Reshaping an antibody against a DUF3253 protein

The target is a DUF3253 domain-containing protein from leotiomyceta, possibly one domain of it: MEEPRDILYSHLSNLLNTREYPKTICPSEVARALSRSDLDLLHAESWRDTMPSIRELVWAMRDAGEVEILQKGEVLENDVGLEQIKGPIRARKTQP

The starting antibody Fv is: VH: EVQLVQSGAEVKKPGESLKISCKASGYIFTAYLIGWVRQMPGKGLEWMGIISSALGTTRYSPSFQGQVTISADKSISTAYLQWSSLKASDTAMYYCARLHILDKAFDYWGQGTLVTVSS VL: DIQMTQSPSSLSASVGDRVTITCQASQDIRKYLNWYQQKPGKAPKLLIYDASSLQTGVPSRFSGSGSGTDFTLTISSLQPEDIATYYCQQTKPHYPSTFGQGTKVEIK

Predicted starting complex, target first:
């Protein structure tokens, strides 16, 4: 059985895997890619409702070393938390 | 039901290579990370490293960096731990365990693979 | 690296006793701490994650508390099936994870 949180992680992971380094993704690309079926399983009325959850996932993935987070083209320091950020962010898969 | 089934016990000589496996079932393999934990006879747990099943990215404990390779094949829902040249000090029980990116905890564990390395 | 030190190394207690095990981190790890139970010959089992969250299926006599550097696992009323070795684990972001050395709990 597919859990709602697995839907977002799957979409996010797929987009990250297909975006060639050093290119980045915007979290809203994940949200906008969700189907009506996905939104129903997530209990979301619109893709915008999923944005907080996607941001949490992005930070969790950074914490685990899976991605890096950028703002204005600069990689954020590892000690910068989700609550400290204002404005748009981007993410990309980490390289070895 | 979530299961992690590890490959069977191994008896090896120093210098031999080895690749042990951890086959996952009952959940979406790419939704979780897999970690490896060593337990030497009579000793505690040691975190060896993790792999993202979805992204293939790995992180290693400094003690194990360069000593082992962690890999995964998501087409068969299987993670691997491998050595190119075993040492007697590699004798231990090896566990795989899964971890959700949000929970950061090993919620399901494999049964363990006993590796014995002796001359 | 973040060192995790458990106390005591072993303890002996009677059925029904309140048991506490402590874990101290060498630096601030906020609430990034888990507790595991391992019975002889078995794989570890998750008890507590995020310092105080009880894993599904774990009896309510187990509880975790603390933040920062000092953490406690409490068994409110020790049962015979609680004989095991208990481990803490820190999962602070961007650090390699580490386990405490373990605390062996026995019935006297």
């Amino acid at each position: 059985m597919e859990e709602p949180r697995d839907i977002l992680y799957s979409h996010l992971s797929n987009l990250l895997n297909t975006r060639e380094y050093p290119k980045t993704i915007c979290p809203s690309e994940v949200a906008r890619a969700l189907s009506r079926s996905d939104l129903d399983l997530l209990h979301a009325e619109s893709w915008r409702d999923t944005m907080p959850s996607i941001r949490e996932l992005v930070w969790a993935m950074r914490d685990a070393g899976e991605v890096e987070i950028l703002q204005k083209g600069e990689v954020l320091e590892n000690d910068v938390g989700l609550e400290q950020i204002k404005g748009p962010i981007r993410a990309r898969k980490t390289q070895p | 039901e979530v299961q992690l089934v590890q490959s069977g016990a191994e008896v090896k000589k120093p210098g031999e290579s080895l690749k042990i496996s951890c086959k996952a079932s009952g959940y979406i393999f790419t939704a979780y990370l897999i970690g490896w934990v060593r337990q030497m006879p009579g000793k505690g747990l040691e975190w060896m490293g993790i792999i993202s099943s979805a992204l293939g990215t790995t992180r290693y404990s400094p003690s194990f960096q360069g000593q082992v390779t962690i890999s995964a094949d998501k087409s068969i829902s299987t993670a691997y731990l491998q050595w190119s040249s075993l040492k007697a000090s590699d004798t231990a029980m090896y566990y795989c365990a899964r971890l959700h990116i949000l929970d950061k905890a090993f919620d399901y564990w494999g049964q363990g693979t006993l590796v014995t390395v002796s001359s | 690296d973040i060192q995790m030190t458990q106390s005591p190394s072993s303890l002996s207690a009677s059925v029904g006793d309140r048991v506490t095990i402590t874990c101290q981190a060498s630096q601030d790890i906020r609430k990034y701490l888990n507790w595991y139970q391992q019975k002889p010959g078995k794989a570890p089992k998750l008890l507590i994650y995020d310092a105080s969250s009880l894993q599904t299926g774990v009896p309510s006599r187990f509880s975790g508390s603390g933040s920062g550097t000092d953490f406690t696992l409490t068994i409110s009323s020790l049962q015979p099936e609680d004989i095991a070795t208990y481990y803490c684990q820190q999962t602070k972001p961007h650090y390699p994870s580490t386990f405490g050395q373990g605390t062996k709990v026995e019935i006297k």

The site is mostly helical, running along target R5 to N17 and E56 to A64, with loop residues such as E66 and N78 and the strand residue K93 completing it. Numbering is sequential along each chain. All structures are models, and every verdict on binding is a prediction drawn from a computed interface score. Each design is compared with the working design, the best so far.

Problem: Heavy-chain L55 in CDR-H2 rests against target S13, L16, M61, E66 and K93, with a backbone hydrogen bond to K93. What does L55F do?

Solution: It is superior by the score and becomes the working design. The ring keeps those neighbors and adds target N17, although the backbone bond and a few contacts elsewhere go. It probably fills this partly nonpolar patch more fully.

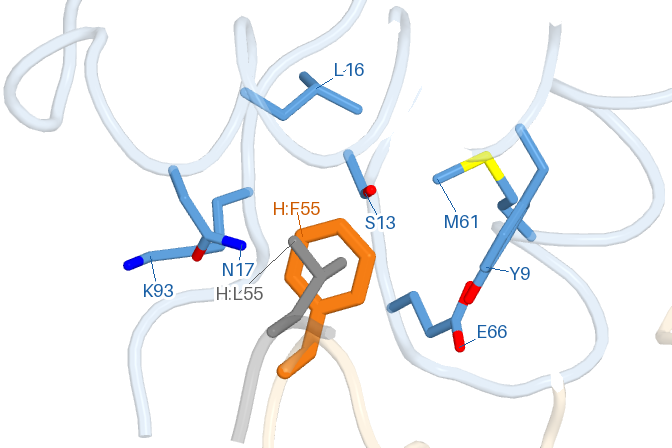
Heavy-chain L55F near target L16, N17 and M61, with the old side chain gray, the new one orange and target residues blue. In every panel, a dashed line is a polar contact in that particular model; the description keeps to bonds found in a majority of the models.

Problem: Heavy-chain A54 hydrogen-bonds through its backbone to target N17, and L102 in CDR-H3 contacts target R5, E56 and L57. How does A54T/L102Y fare?

Solution: By the score it is far inferior. T54 loses the bond and Y102 loses target E56. Either larger side chain may fit poorly, and the pair cannot be separated.

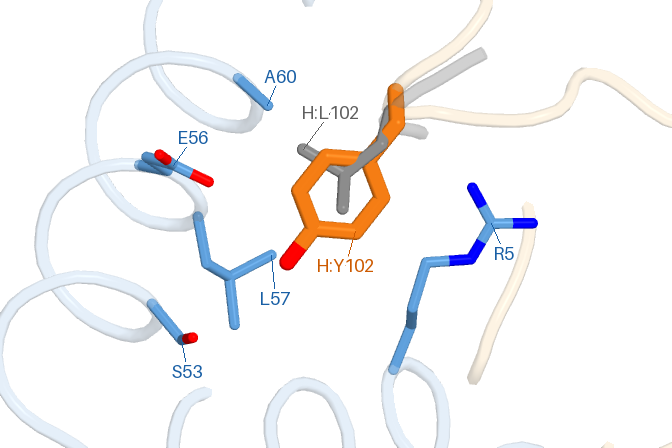
Heavy-chain L102Y near target R5, E56 and L57.

Problem: Heavy-chain R59 in CDR-H2 lies against target A64. What about R59W?

Solution: This design is inferior by the score. Tryptophan only grazes target D63 and A64, so a flexible, positive side chain may better suit this acidic edge.

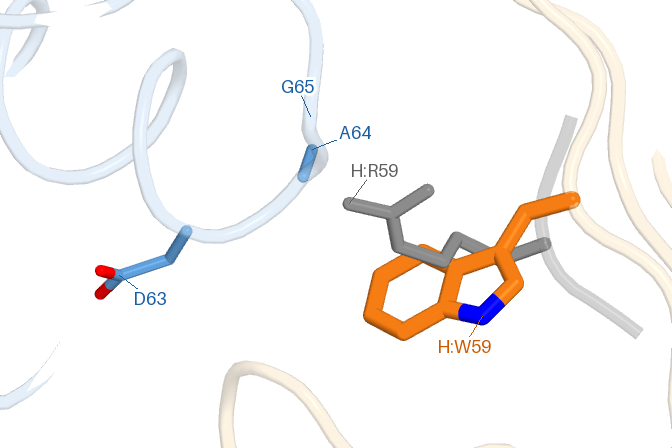
Heavy-chain R59W near target D63 and A64.

Problem: Heavy-chain A54 bonds to target N17, and F55 covers the patch around target L16 and M61. How does A54S/F55L compare?

Solution: The score rates it inferior. S54 keeps the backbone bond and adds a hydrogen bond to target S13, but L55 misses target N17 and M61. The new bond may not repay the lost packing.

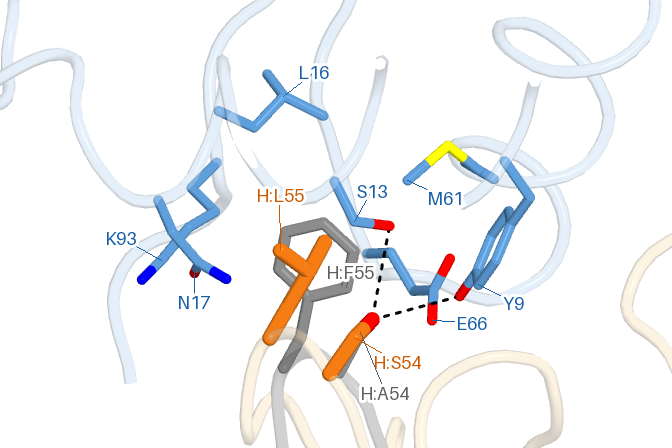
Heavy-chain A54S/F55L near target S13, N17 and M61.

Problem: Heavy-chain A31 in CDR-H1 brushes target D6 and Y9, while F55 sits on the L16/M61 patch. What comes of A31F/F55I?

Solution: The pair is far inferior by the score. F31 gains packing against target D6 and S10, but I55 lets go of target N17 and M61. Branched isoleucine may fit the patch badly, though F31 could share the blame.

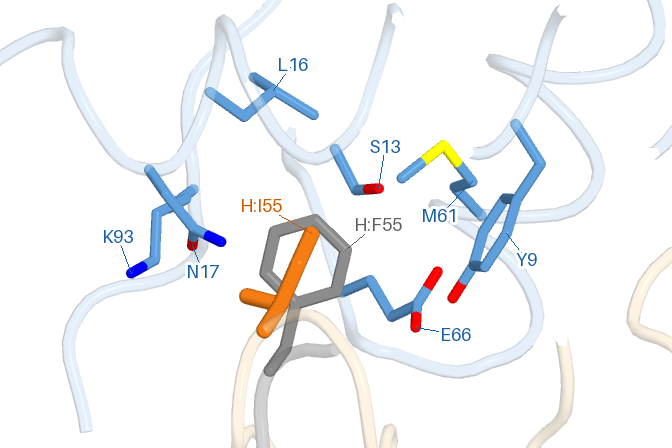
Heavy-chain F55I near target L16, N17 and M61.

Problem: Heavy-chain L33 in CDR-H1 lightly touches target Y9 and E66, and F55 also contacts E66. What happens with L33F/F55Y?

Solution: It is far inferior by the score. The model cannot place the antibody reliably, so no contacts are available to explain why.

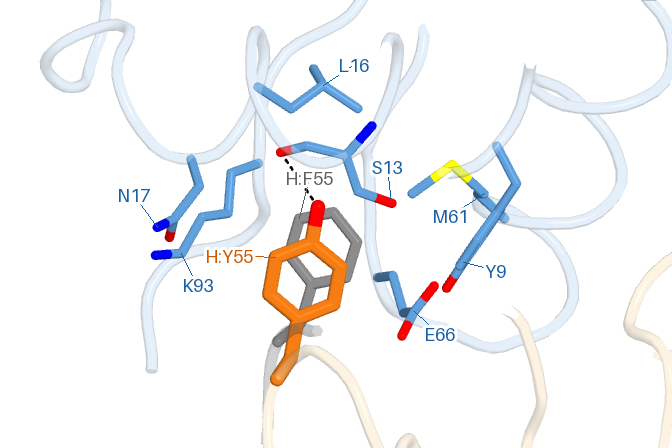
Heavy-chain F55Y with target L16, M61 and E66.

Problem: Heavy-chain I101 in CDR-H3 contacts target Y9, A60, M61 and A64. Light-chain H94 in CDR-L3 hydrogen-bonds to the backbone of target N78. What does heavy-chain I101V with light-chain H94F give?

Solution: A design superior by the score, and both mutations are carried forward. V101 keeps all its neighbors except target A64. F94 lies against target R62 and N78 and makes a backbone hydrogen bond to D63. Either a snugger valine or the added ring packing could be responsible.

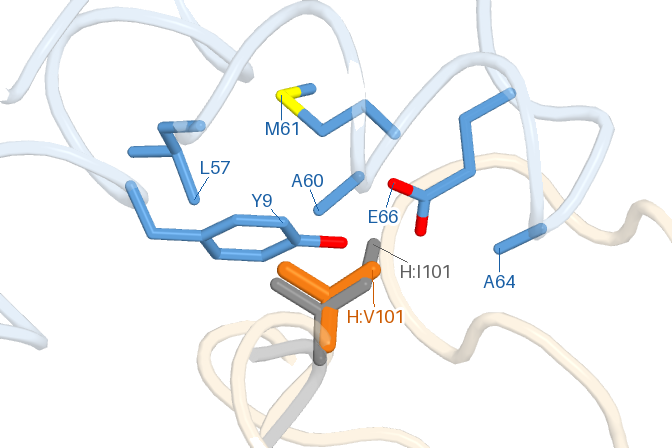
Heavy-chain I101V near target Y9, A60 and M61.

Problem: Heavy-chain R59 now hydrogen-bonds to the backbone of target D63 and contacts A64. Light-chain R30 in CDR-L1 skims target E83. How does heavy-chain R59M with light-chain R30F do?

Solution: It comes out inferior by the score. M59 hardly reaches the target, F30 makes no stable contact, and heavy-chain K104 loses its salt bridge to target D63. Removing positive charge near acidic residues is a plausible cause.

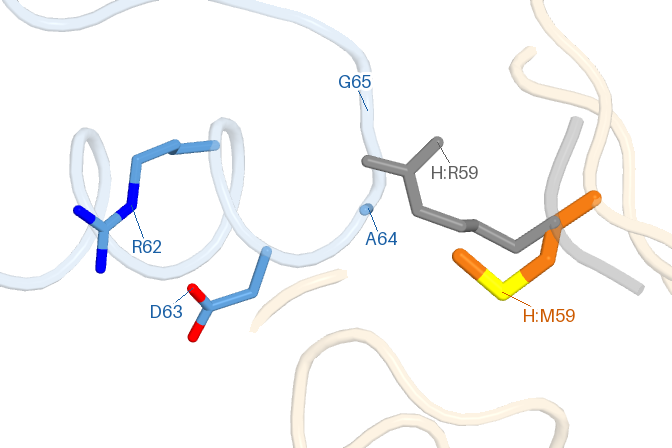
Heavy-chain R59M near target D63 and A64.

Problem: Heavy-chain F55 occupies its patch, and L102 leans on target E56 and L57. What is the effect of F55Y/L102P?

Solution: The result is far inferior by the score, with no dependable binding pose. Proline might distort CDR-H3, but its effect cannot be told apart from the tyrosine's.

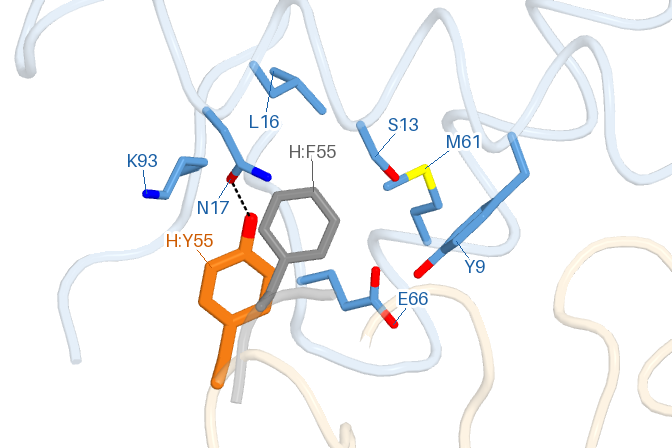
Heavy-chain F55Y with target S13, L16 and M61.

Problem: Heavy-chain S52 in CDR-H2 hydrogen-bonds to target E66, which F55 also touches. Where does S52I/F55G land?

Solution: Far inferior by the score, and the model settles on no trustworthy pose. Isoleucine has no hydroxyl for target E66 and glycine has no side chain for the patch, so both probably cost something.

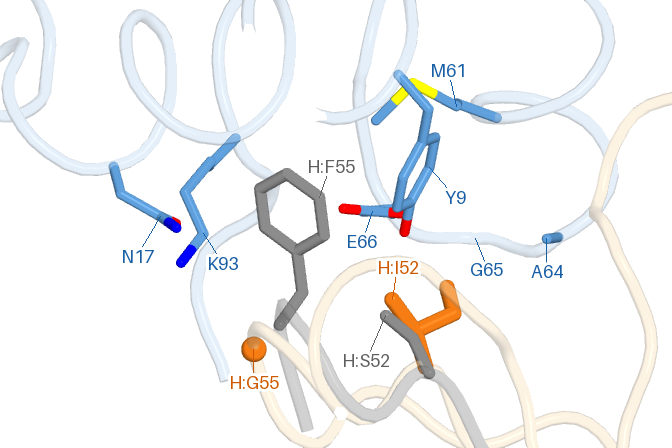
Heavy-chain S52I/F55G with target M61, E66 and K93.

Problem: Heavy-chain F55 contacts target S13, L16, N17, M61, E66 and K93. What does F55Y do alone?

Solution: The single added hydroxyl makes the design far inferior by the score. Y55 hydrogen-bonds to target S13 but stops packing against L16 and N17, and heavy-chain A54 loses its bond to N17. Accommodating the hydroxyl seems to displace the ring and its loop. This mutation could account for both earlier tyrosine-55 results.

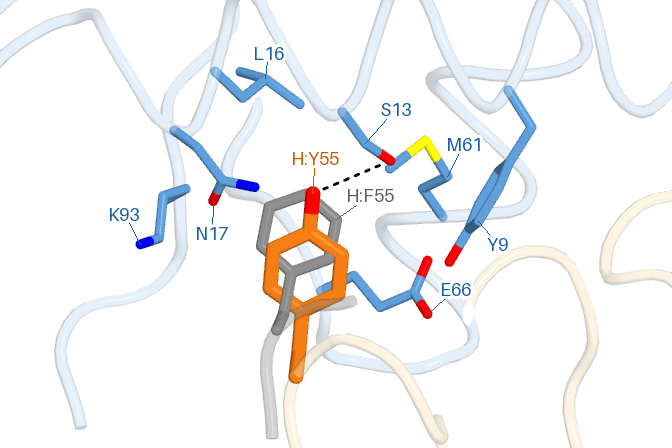
Heavy-chain F55Y near target S13, L16 and N17.

Problem: Heavy-chain F55 spans the same patch, while light-chain S53 in CDR-L2 has no lasting target contact. How does heavy-chain F55L with light-chain S53T compare?

Solution: The two designs are about level by the score, and the working design stays. L55 again misses target N17 and M61, and T53 remains out of contact. Heavy-chain H100 gains a hydrogen bond to target R5 while R59 loses its own to D63. Phenylalanine's edge over leucine may depend on the surrounding residues.

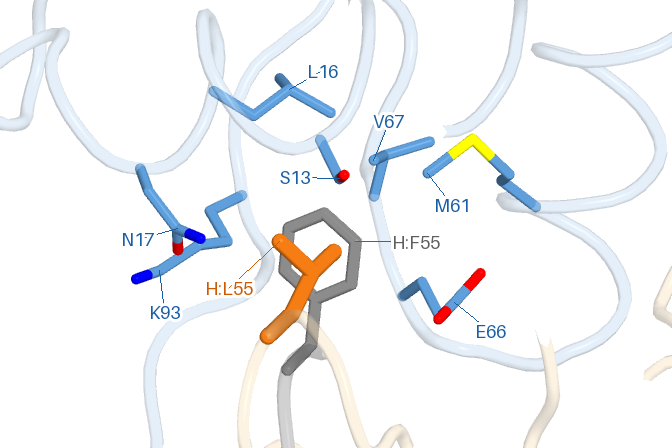
Heavy-chain F55L near target L16, N17 and M61.

Problem: Heavy-chain D103 in CDR-H3 forms a salt bridge with target R5, and light-chain R30 skims target E83. What follows from heavy-chain D103R with light-chain R30K?

Solution: The design is superior by the score, and both mutations join the working design. Neither new side chain holds a steady target contact. Instead, heavy-chain A31 gains a backbone bond to target R5, Y32 packs against R5, and L33 meets E66, while heavy-chain R59 and V101 each lose a contact. Giving up the bridge may free R5 to settle against CDR-H1, but neither mutation is tested alone.

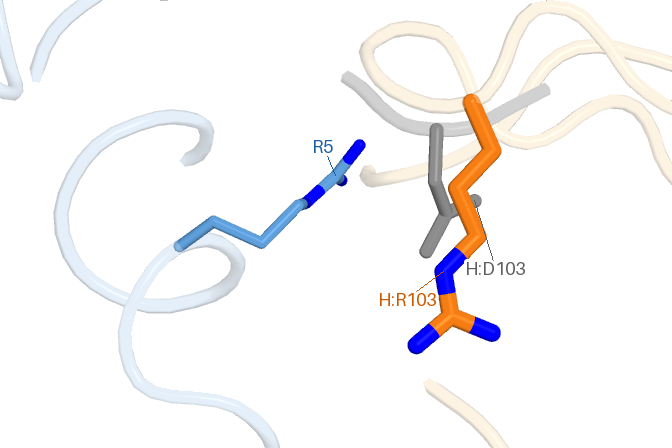
Heavy-chain D103R with target R5.

Problem: Heavy-chain Y32 in CDR-H1 lies against target R5 and D6 and hydrogen-bonds to D6. What does Y32R change?

Solution: By the score, essentially nothing, and it is not kept. R32 forms salt bridges with target E2 and D6, but heavy-chain A31 and L33 lose contacts. The gains and losses appear to cancel.

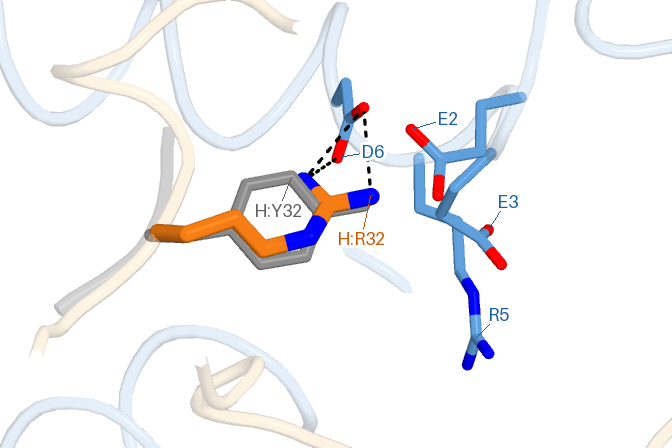
Heavy-chain Y32R near target E2, R5 and D6.

Problem: Light-chain F94 contacts target R62 and N78. What about the reversion F94H?

Solution: It roughly ties by the score, so F94 stays. Histidine keeps both neighbors and adds hydrogen bonds to target D63 and the N78 backbone. Either ring seems to serve here.

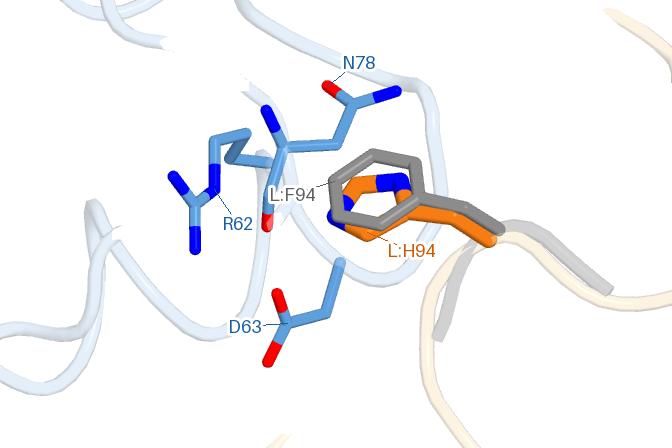
Light-chain F94H near target R62, D63 and N78.

Problem: Heavy-chain V101 sits against target Y9 and A60, and K104 forms a salt bridge with target D63. How does V101F/K104G fare?

Solution: The score puts it far inferior, and no reliable pose emerges. Phenylalanine may be too large for the space between the helices, and glycine cannot make the bridge. Either could be the cause.

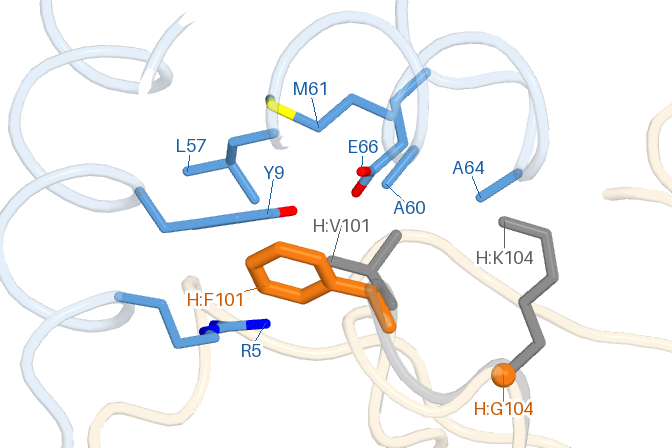
Heavy-chain V101F/K104G laid onto the earlier design's pose, with target Y9, A60 and M61.

Problem: Heavy-chain H100 in CDR-H3 hydrogen-bonds to target E3, and V101 contacts target Y9 and A60. What does H100N/V101I give?

Solution: A design about equal by the score, which is not adopted. N100 merely grazes target R5, while I101 extends to target L57 and M61. Extra packing may offset the lost bond.

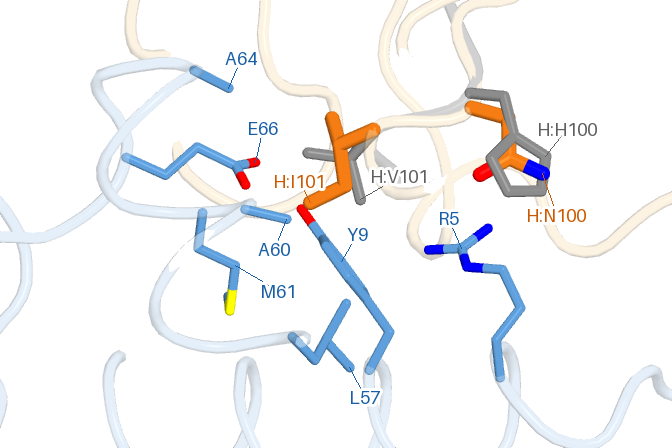
Heavy-chain H100N/V101I near target R5, Y9, L57 and M61.

Problem: Heavy-chain Y32 engages target R5 and D6, and L33 touches target E66. What happens with Y32I/L33F?

Solution: This design is far inferior by the score. F33 adds target A64, but I32 only brushes Y9, and the bonds from heavy-chain A31 to target R5 and H100 to E3 disappear. Losing the hold on the target's N-terminal end is a likely reason, though F33 may contribute.

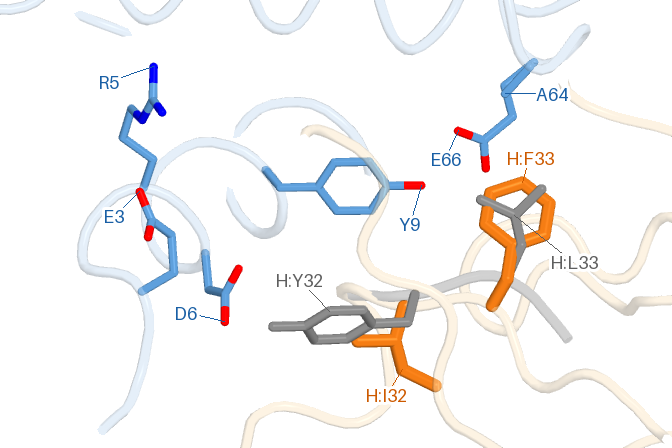
Heavy-chain Y32I/L33F near target R5, D6 and E66.

The best design carries heavy-chain L55F/I101V/D103R and light-chain R30K/H94F. It is far superior to the start by the score, and its interface is predicted with confidence: VH: EVQLVQSGAEVKKPGESLKISCKASGYIFTAYLIGWVRQMPGKGLEWMGIISSAFGTTRYSPSFQGQVTISADKSISTAYLQWSSLKASDTAMYYCARLHVLRKAFDYWGQGTLVTVSS VL: DIQMTQSPSSLSASVGDRVTITCQASQDIKKYLNWYQQKPGKAPKLLIYDASSLQTGVPSRFSGSGSGTDFTLTISSLQPEDIATYYCQQTKPFYPSTFGQGTKVEIK

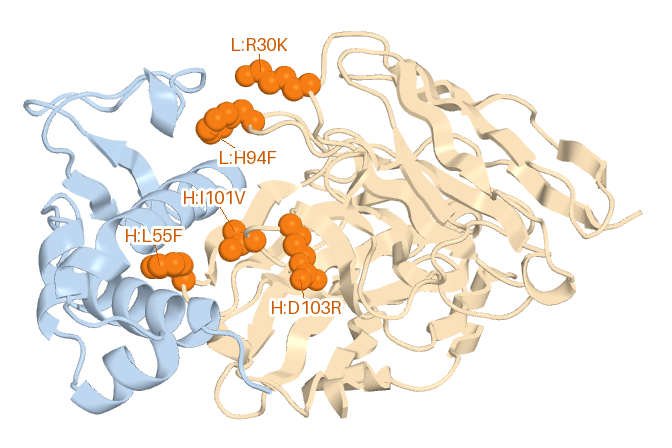
The final complex, with the target pale blue, the antibody pale orange and side chains that differ from the start as orange spheres.

The predictions favor a nonpolar side chain at heavy-chain 55, on the patch formed by target S13, L16, N17, M61, E66 and K93. Phenylalanine does best and leucine sometimes matches it. Tyrosine is one to avoid, and isoleucine and glycine appear only in poorly scoring pairs. Nearby, the best model keeps heavy-chain S52 bonded to target E66 and a small A54 against N17.

In CDR-H3, the models favor valine or isoleucine at 101 against target Y9 and A60, and leucine at 102 against E56 and L57. Around target D63 they favor the positive heavy-chain R59 and K104, with phenylalanine or histidine at light-chain 94 reaching R62 and N78. At heavy-chain 32, tyrosine and arginine both supply a partner for target D6, while the salt bridge from 103 to R5 appears dispensable.

Extra bulk at heavy-chain 31, 33, 54, 101 or 102 calls for caution, as do proline at 102 and glycine at 104, though these are all tested in pairs. Across the site, a new hydrogen bond or salt bridge brings no predicted gain when existing packing is lost with it.